The target is the putative ribosomal N-acetyltransferase YdaF: MLLNKIKIETERLILKALSDDDANSLFTIFSDPIVMKYWNTEAWREVSQAHEFIASSTQAMNERSSLTLGVFLKDSNTLIGKVMLFSIDNESKRAEIGFGISRDFWGKGIVAEAANALIDYAFNKLNLRRIEAEIDPDNNASAKALTRLGFVQEGLLRQRWEINGVISDSAMYGLLAKDKAYSQT

The starting binder is a nanobody, numbered sequentially along its chain: EVQLVESGGGVVQPGGSLRLSCAASGFTFSKYIMYWYRQAAGIERELIASIGRDGTSRYVDSVKGRFTISRDNSENTMYLQMNSLRAEDTGLYYCTANQYGYRGPSGIVVEKYWGQGTLVTVSS

The predicted pose of the binder on its target:
């Protein structure tokens, strides 16, 4: 099963691999400093960064170390963000989850819809046991999204990052496959 | 010490061919994704092709079908075969190498290296 061939449909969304045709749309989303406010990387400044990301994510999917899916609106096929599993460890059956979407689509339940679909795929098709998330503790929107998805905060890593001279903490979250099994009722 | 050294540039007539090389040292070449960029005078440089660690290649539309990227991990060298060259292909050609690390959902380039560039001139 090739990870770059995965297509997941939800009520409103299609999750599928990014291609170079998506680079301009992807750049528009992740060059926005408000979207990137709480992320470990600066907002992109050049479209070549989107192309490099797509090339890197394709390579990681070929190696099965990461799964990166664009989030597309089903009705218009418009790219509105990405969701990803990264640092996939098949021996320990865990991965980390990440997500980001265009500001135009915040507050509409789209992150939860996309992330739930990816989490279900991770537990049921990739046979993972545990998914982790790392966020800036001040990112209240992401904290609420993770809690709604069933994640439990497991720790705070002080001064974990220094990006362009700015030191920040990380709040660490975990979700187990058995947590989802109990919540399916 | 990391070095990327491009070679193979030169002057060629429209329709001609050139083969560029990028010789790498100072890092584990097989672990990096390799890229070709080009820069015409007065324009920001643009990514034109990439090749993954497994040899998977990608191209922008303007060079697709005319250019072929390849790599030889045993020689620590990447190549760009350029066929059917056009005046618009004139520019300084750079190789780059990067290794993408993930720090949260957006990812980050952990290490990125650049060559000095090799000049390609397509003129009649």
């Amino acid at each position: 099963m090739l990870l770059n061939k995965i297509k997941i449909e939800t009520e409103r969304l299609i999750l599928k691999a990014l291609s170079d045709d998506d680079a301009n749309s992807l750049f528009t989303i992740f060059s926005d400093p408000i979207v990137m406010k709480y992320w470990n990387t600066e907002a992109w400044r050049e479209v070549s960064q989107a192309h490099e990301f797509i090339a890197s994510s394709t390579q990681a999917m070929n190696e099965r170390s990461s799964l990166t899916l664009g989030v597309f609106l089903k009705d218009s096929n418009t790219l509105i963000g990405k969701v990803m599993l990264f640092s996939i460890d098949n021996e320990s059956k865990r991965a980390e989850i990440g997500f980001g979407i265009s500001r135009d689509f915040w507050g509409k339940g789209i992150v939860a819809e996309a992330a739930n679909a990816l989490i279900d795929y991770a537990f049921n098709k990739l046979n993972l046991r545990r998914i982790e998330a790392e966020i800036d503790p001040d990112n209240n929107a992401s904290a609420k999204a993770l809690t709604r998805l069933g994640f439990v905060q497991e720790g705070l890593l002080r001064q974990r990052w220094e990006i362009n001279g700015v030191i920040s903490d990380s709040a660490m979250y975990g979700l187990l496959a058995k947590d989802k099994a109990y919540s399916q009722t | 010490e990391v070095q990327l050294v491009e070679s193979g540039g030169g002057v060629v007539q429209p329709g001609g061919s050139l083969r560029l090389s990028c010789a790498a040292s100072g890092f584990t070449f097989s672990k990096y994704i390799m890229y070709w960029y080009r820069q015409a005078a007065g324009i920001e440089r643009e990514l034109i092709a990439s090749i993954g660690r497994d040899g998977t290649s990608r191209y922008v539309d303007s060079v697709k079908g005319r250019f072929t990227i390849s790599r030889d991990n045993s020689e620590n060298t990447m190549y760009l075969q350029m066929n059917s060259l056009r005046a618009e292909d004139t520019g300084l050609y750079y190789c780059t190498a990067n290794q993408y690390g993930y720090r949260g959902p957006s990812g980050i380039v952990v290490e990125k290296y650049w060559g000095q560039g090799t000049l390609v001139t397509v003129s009649s």

All structures and binding changes described here are computational predictions, not experimental observations.

## Arg58Lys/Gly107Tyr

The binder's Arg58, in CDR2, forms a salt bridge with target Asp20, hydrogen-bonds to Thr58 and rests against Ile54 and Ala55. Its Gly107, in CDR3, only grazes target Thr41. What is the predicted effect of Arg58Lys/Gly107Tyr on binding?

Positive, and this design becomes the template for further substitutions. Lys58 touches the same target residues without the salt bridge or hydrogen bond, while Tyr107 lies against Phe53 and Ser56 on a target helix. The ring plausibly covers surface that glycine left bare, though either substitution could account for the gain.

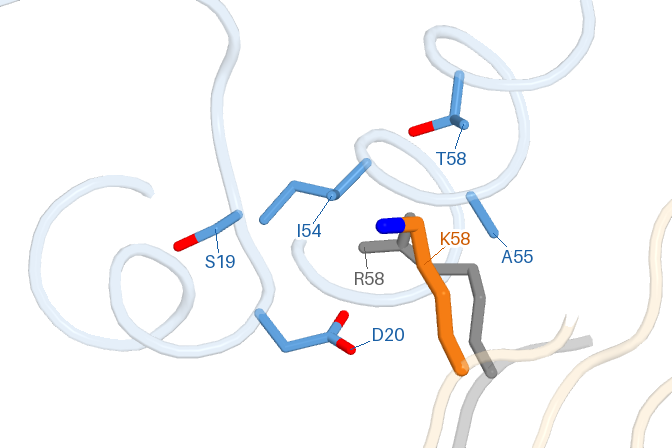
Arg58Lys beside target Asp20, Ile54, Ala55 and Thr58, with the old side chain gray, the new one orange and target residues blue. Only one of the repeated predictions is pictured each time, with dashes for its possible hydrogen bonds; the text follows the consensus of the predictions, so the two can differ.

## Gly104Val

Gly104 in CDR3 sits just within reach of target Asn40, Phe86, Glu134 and Trp161. Does Gly104Val favor or disfavor binding?

It is predicted to disfavor binding strongly, and the template stays. No reliable pose emerges, so the cause is uncertain. A branched side chain may not fit here, or the loop may need glycine's backbone freedom.

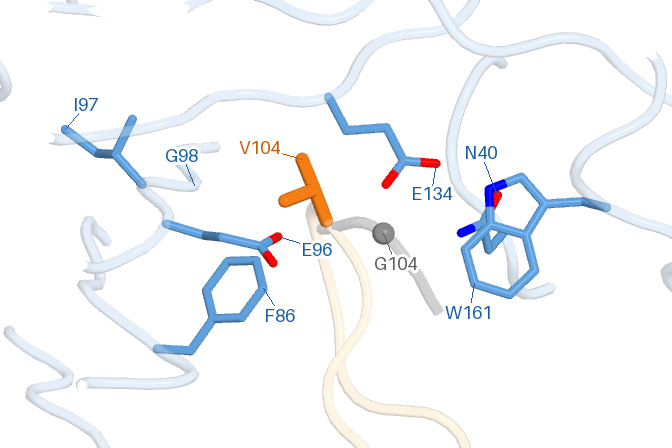
Gly104Val among target Asn40, Phe86, Glu134 and Trp161.

## Asp54Asn

In CDR2, Asp54 hydrogen-bonds to target Asn62 and, through its backbone, to Gln59. Is binding tighter or looser after Asp54Asn?

Much looser, by prediction, so the substitution is dropped. Asn54 makes no lasting contact with the target, and binder Val60 and Ser106 also lose interactions. Since the two side chains are nearly the same shape, aspartate's charge or its ability to accept hydrogen bonds probably matters.

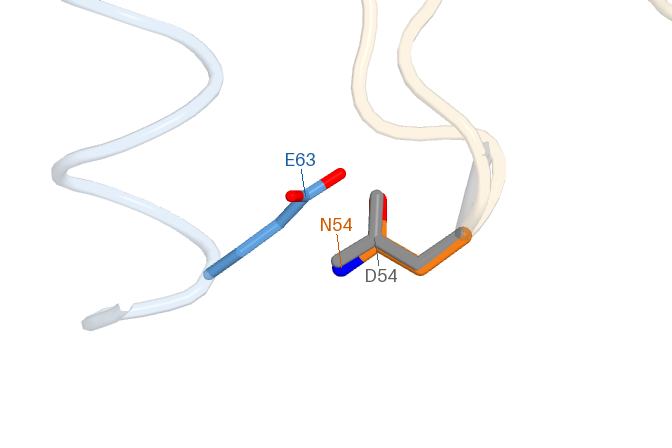
Asp54Asn near target Glu63, with the old binder laid onto the new pose.

## Gly52Asn

Gly52, also in CDR2, lightly brushes target Gln59. Should Gly52Asn be considered a downgrade from the template?

Yes, a large predicted downgrade. The nanobody can no longer be placed on the target with confidence. One reading is that this part of the loop lies too close to the target helix to leave room for a side chain.

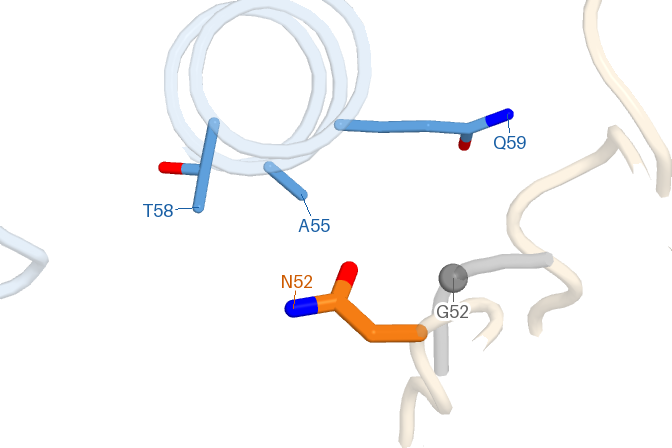
Gly52Asn beside target Ala55, Thr58 and Gln59.

## Gly52His/Tyr107Phe

The template's Gly52 skims target Gln59, and its Tyr107 leans on target Phe53 and Ser56. Would ordering Gly52His/Tyr107Phe give us a better binder?

No, the prediction is for a far worse one, with no dependable pose. Histidine fares as asparagine does, consistent with a lack of space at position 52. Removing the hydroxyl from Tyr107 could contribute too.

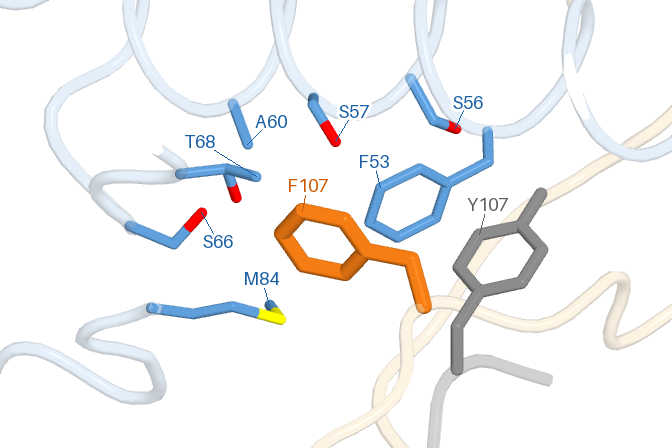
Tyr107Phe with target Phe53, Ser56, Ser66, Thr68 and Met84.

## Ser106Phe

Ser106 in CDR3 touches target Asn40 and Thr41 and hydrogen-bonds to the Asn40 backbone. Would Ser106Phe tighten or loosen the grip on the target?

Likely neither: computed binding is about the same, and the template keeps serine. Phe106 reaches a largely hydrophobic target patch that includes Phe30, Met36, Trp39, Trp44 and Phe53. However, serine's hydrogen bond goes, as does the one from binder Asp54 to target Gln59. These losses may cancel the benefit of burying a ring.

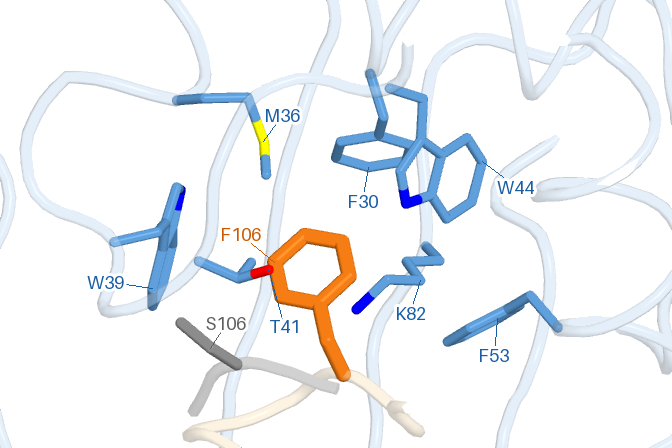
Ser106Phe among target Phe30, Met36, Trp39, Trp44 and Phe53.

## Lys58Tyr/Tyr107Val

Binder Lys58 lies along target Asp20, Ile54, Ala55 and Thr58, while binder Tyr107 covers target Phe53 and Ser56. What does Lys58Tyr/Tyr107Val mean for predicted binding?

Negative, and by a wide margin. Tyr58 loses touch with target Asp20, while Val107 keeps the ring's partners. Binder Ile33, Tyr35 and Tyr37 each lose packing along the target helix. Removing a positive charge near Asp20 and shrinking residue 107 could both be costly, and neither change is kept.

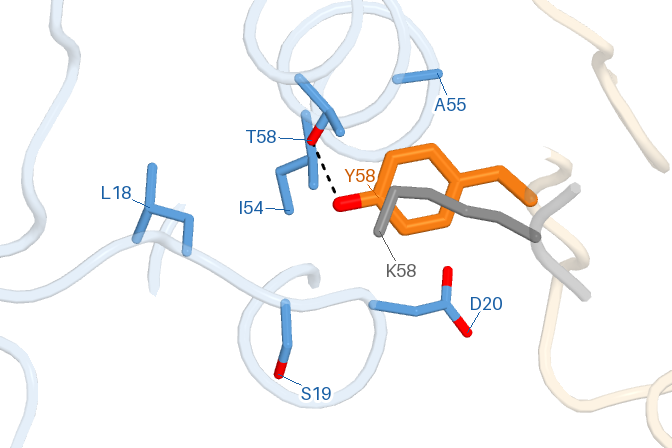
Lys58Tyr beside target Asp20, Ile54, Ala55 and Thr58.

## Tyr102Phe/Arg103Asp

In CDR3, Tyr102 rests on the target strand residues Met84 and Phe86. Its neighbor Arg103 contacts target Asn40, Trp161 and Ile163, with a backbone hydrogen bond to Asn40. Does Tyr102Phe/Arg103Asp work for or against binding?

Against it, according to the prediction. Phe102 keeps the ring's contacts and adds target Ser66 and Ser87. Asp103 hydrogen-bonds to target Asn40 and touches Thr41, but no longer reaches Trp161 or Ile163. Losing arginine's length and charge is a plausible cause, though the pair leaves that unproven.

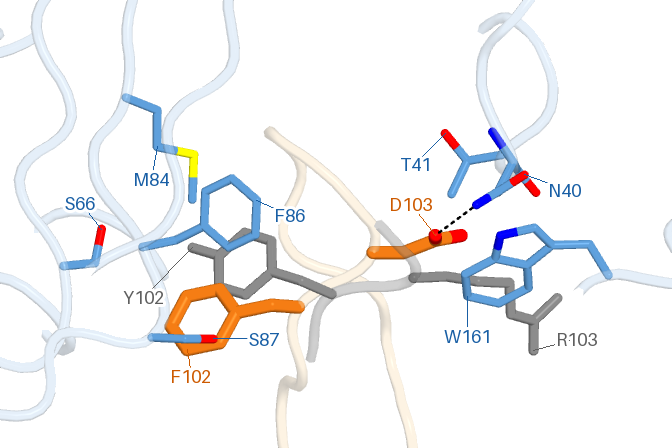
Tyr102Phe/Arg103Asp with target Asn40, Thr41, Met84, Phe86 and Trp161.

## Thr56Gln/Tyr100His

Thr56 in CDR2 hydrogen-bonds to target Asn62, and Tyr100 in CDR3 sits against target Ser56. Should we expect tighter or looser binding after Thr56Gln/Tyr100His?

Looser, the model predicts. Gln56 loses the hydrogen bond and scarcely meets target Thr58 and Asn62, while His100 still touches target Ser56. Binder Asp54 and Lys58 also give up contacts, suggesting a less well seated CDR2, although the smaller ring at position 100 may share the blame.

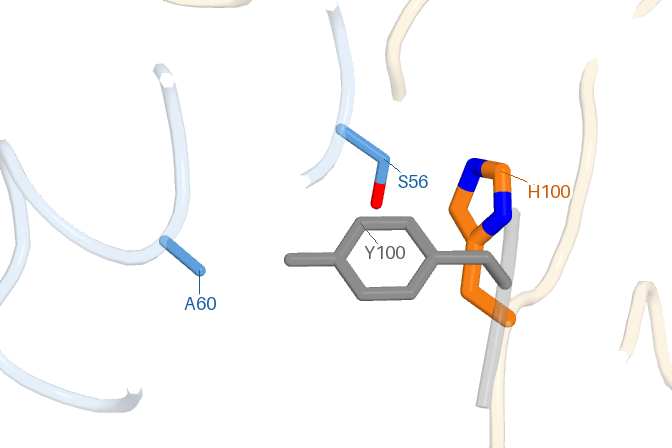
Tyr100His next to target Ser56 and Ala60.

## Arg53Gly

Arg53 in CDR2 makes a salt bridge with target Glu63, lies against Gln59 and hydrogen-bonds to it through the backbone. Is Arg53Gly a step down from the template?

No, it is a predicted step up, and becomes the new template. Gly53 keeps only the backbone bond. Elsewhere, binder Ile33, Thr56 and Tyr100 gain packing against target Ala55, Thr58 and Gln59 respectively, while binder Asp54 and Thr56 each lose a hydrogen bond. The contacts alone do not explain the gain. Exposed salt bridges are often worth little, and glycine may let the loop settle more comfortably.

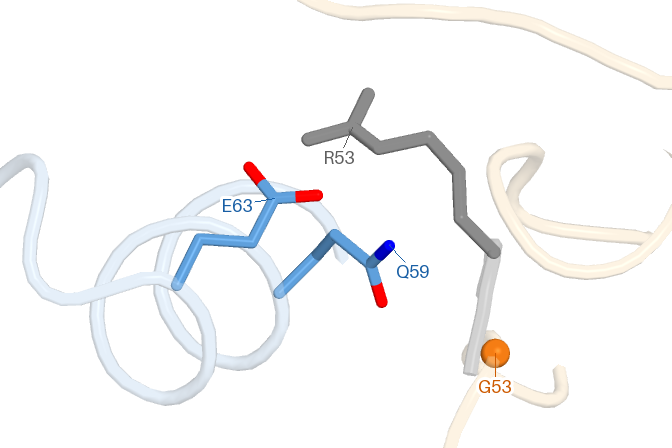
Arg53Gly beside target Gln59 and Glu63.

## Tyr35Lys/Tyr100Leu

Tyr35 in CDR1 presses against target Glu52 and Ala55. Binder Tyr100 now touches target Ser56, Gln59 and Ala60 and hydrogen-bonds to Glu63 and Ser65. Would making Tyr35Lys/Tyr100Leu give a better binder than the template?

No, it is expected to give a much worse one. The model finds no convincing complex. Removing two aromatic rings from the same stretch of helix may take away too much support, but their separate roles cannot be told apart.

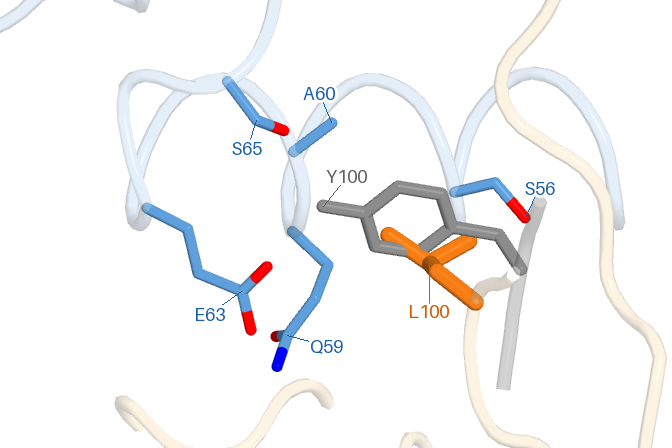
Tyr100Leu near target Ser56, Gln59, Glu63 and Ser65, with the variant laid onto the template's pose.

## Lys58Arg

Binder Lys58 contacts target Asp20, Ile54, Ala55 and Thr58, and in this template hydrogen-bonds to Thr58. Would Lys58Arg, which restores the starting residue, tighten or loosen the grip?

It loosens the modelled grip greatly, so lysine stays. Arg58 regains the salt bridge with target Asp20 and keeps the Thr58 hydrogen bond, but loses packing on Ile54 and Thr58. Binder Tyr59 also loses its backbone bond to Asp20. Arginine's broader tip seems to fit less well, which suggests that lysine contributes to the gain from Arg58Lys/Gly107Tyr.

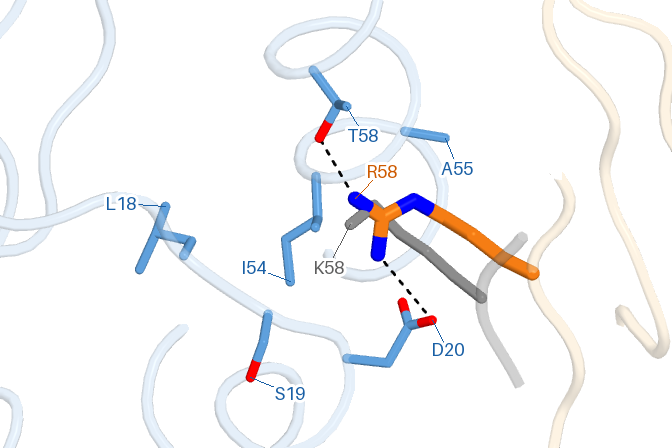
Lys58Arg with target Asp20, Ile54, Ala55 and Thr58.

## Tyr102Asn

The template's Tyr102 lies over target Ser66, Met84 and Phe86 and hydrogen-bonds to Ser65. What effect does Tyr102Asn have on binding?

A negative one, as computed. Asn102 retains only target Phe86, and binder Tyr100 and Tyr107 lose hydrogen bonds to target Ser65 and Ser66 respectively. A small polar amide is probably a poor replacement for a ring on this greasy surface.

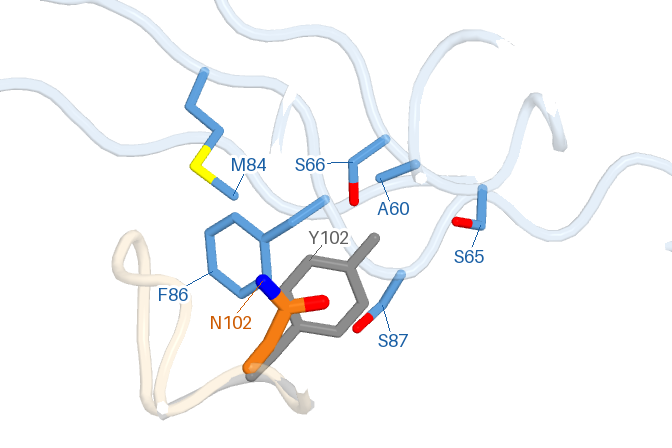
Tyr102Asn beside target Ser65, Ser66, Met84 and Phe86.

## Tyr100Trp

Binder Tyr100 spans target Ser56, Gln59 and Ala60, with hydrogen bonds to Glu63 and Ser65. Is Tyr100Trp favorable or unfavorable for binding?

It is predicted to be unfavorable, and tyrosine stays. Trp100 still meets target Ser56 and Ala60 but loses Gln59 and the hydrogen bonds. The bulkier ring lacks tyrosine's hydroxyl, and new contacts elsewhere apparently fail to compensate.

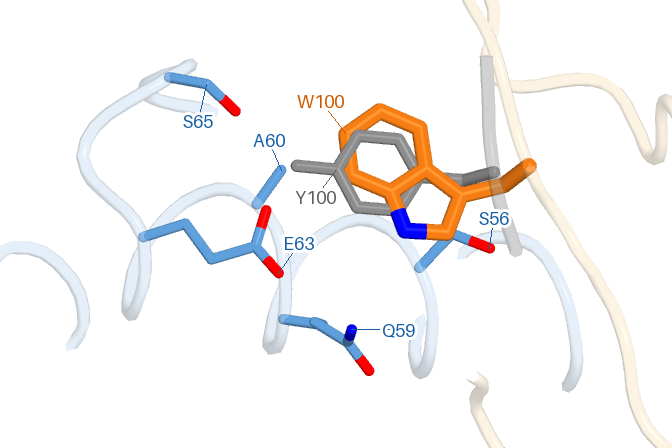
Tyr100Trp among target Ser56, Gln59, Ala60, Glu63 and Ser65.

## Tyr100Arg/Ser106Trp

Binder Tyr100 has those same contacts, while binder Ser106 now touches only target Thr41. Does Tyr100Arg/Ser106Trp make binding tighter or looser?

Far looser in the prediction, with no trustworthy pose to inspect. Arginine may be a poor stand-in for the ring at position 100, or tryptophan may overfill a space that tolerates phenylalanine at 106. The template is unchanged.

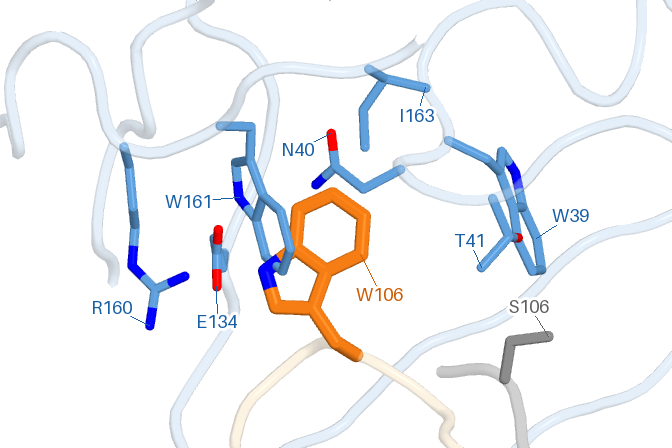
Ser106Trp near target Trp39, Asn40, Thr41 and Trp161, with the variant laid onto the template's pose.

## Tyr102Phe/Tyr107Asp

Binder Tyr102 bonds to target Ser65 and covers Ser66, Met84 and Phe86. Binder Tyr107 nestles among target Phe53, Ser56, Ser57, Ala60 and Met84, hydrogen-bonding to Ser66 and Thr68. Does Tyr102Phe/Tyr107Asp count as a downgrade?

Yes, a severe predicted downgrade, and the binding pose becomes uncertain. Phe102 packs normally in the earlier Tyr102Phe/Arg103Asp design, so suspicion falls more on Asp107, which would put a charge against hydrophobic side chains. Neither substitution is tested alone.

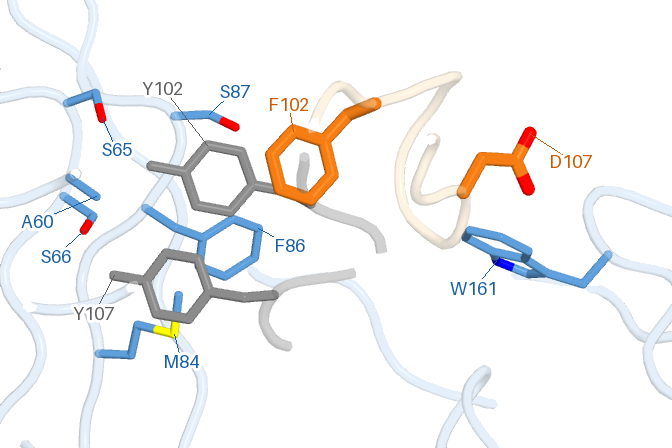
Tyr102Phe/Tyr107Asp near target Ser65, Ser66, Met84 and Phe86, with the variant laid onto the template's pose.

## Ile33Met

Ile33 in CDR1 meets the target helix at Ala55, Ser56 and Gln59. Would ordering Ile33Met give a better binder than we have now?

Yes, a better one by prediction, and the substitution is kept. Met33 touches the same residues, so the reason is not obvious. Binder Tyr37 regains target Ser48, binder Leu47 reaches target Glu52, and binder Thr56 bonds to target Asn62 again, while a few other contacts lapse. Flexible, unbranched methionine may let the surfaces fit together more easily.

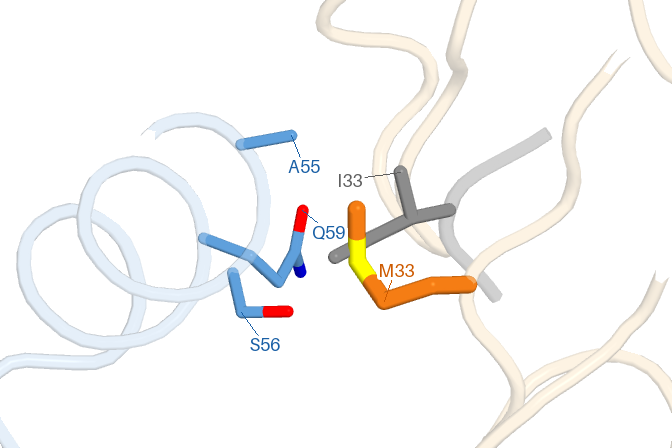
Ile33Met against target Ala55, Ser56 and Gln59.

## What YdaF wants from a binder

The best design carries Ile33Met/Arg53Gly/Arg58Lys/Gly107Tyr and is predicted to bind far better than the start: EVQLVESGGGVVQPGGSLRLSCAASGFTFSKYMMYWYRQAAGIERELIASIGGDGTSKYVDSVKGRFTISRDNSENTMYLQMNSLRAEDTGLYYCTANQYGYRGPSYIVVEKYWGQGTLVTVSS

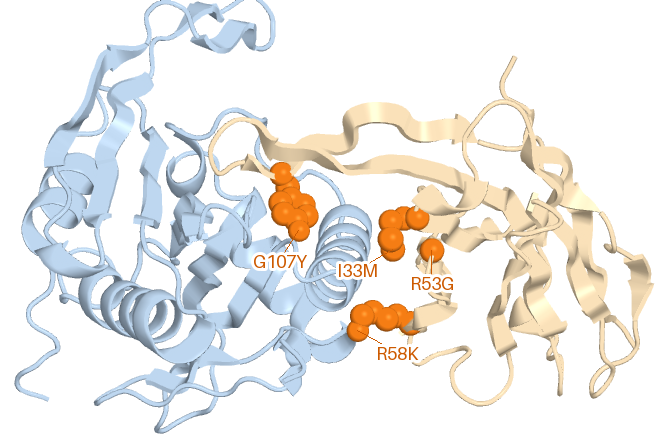
The final complex, with the target pale blue, the binder pale orange and side chains that differ from the start as orange spheres.

The predictions favor a binder that fits closely along the target's helical stretch from Ser48 to Asn62. On the binder, that means methionine over isoleucine at 33, glycine over arginine at 53, lysine over arginine at 58, and aspartate at 54 to bond with target Asn62. Binder Tyr37, Asn98 and Lys112 make polar contacts with target Glu52, though none is varied here.

In CDR3, the predictions favor tyrosines: Tyr100 and Tyr107 against the helix, and Tyr102 over target Met84 and Phe86. Support for Tyr107 comes only from paired substitutions, as it does for binder Tyr35, Thr56 and Arg103. Position 106 accepts serine or phenylalanine about equally.

The predictions argue against adding bulk at binder Gly52 or Gly104, neutralizing Asp54, or trading the interface tyrosines for small or charged residues. They also caution against judging a side chain by its contacts alone, since neither the salt bridges from Arg53 and Arg58 nor the broad packing of Phe106 brings better modelled binding.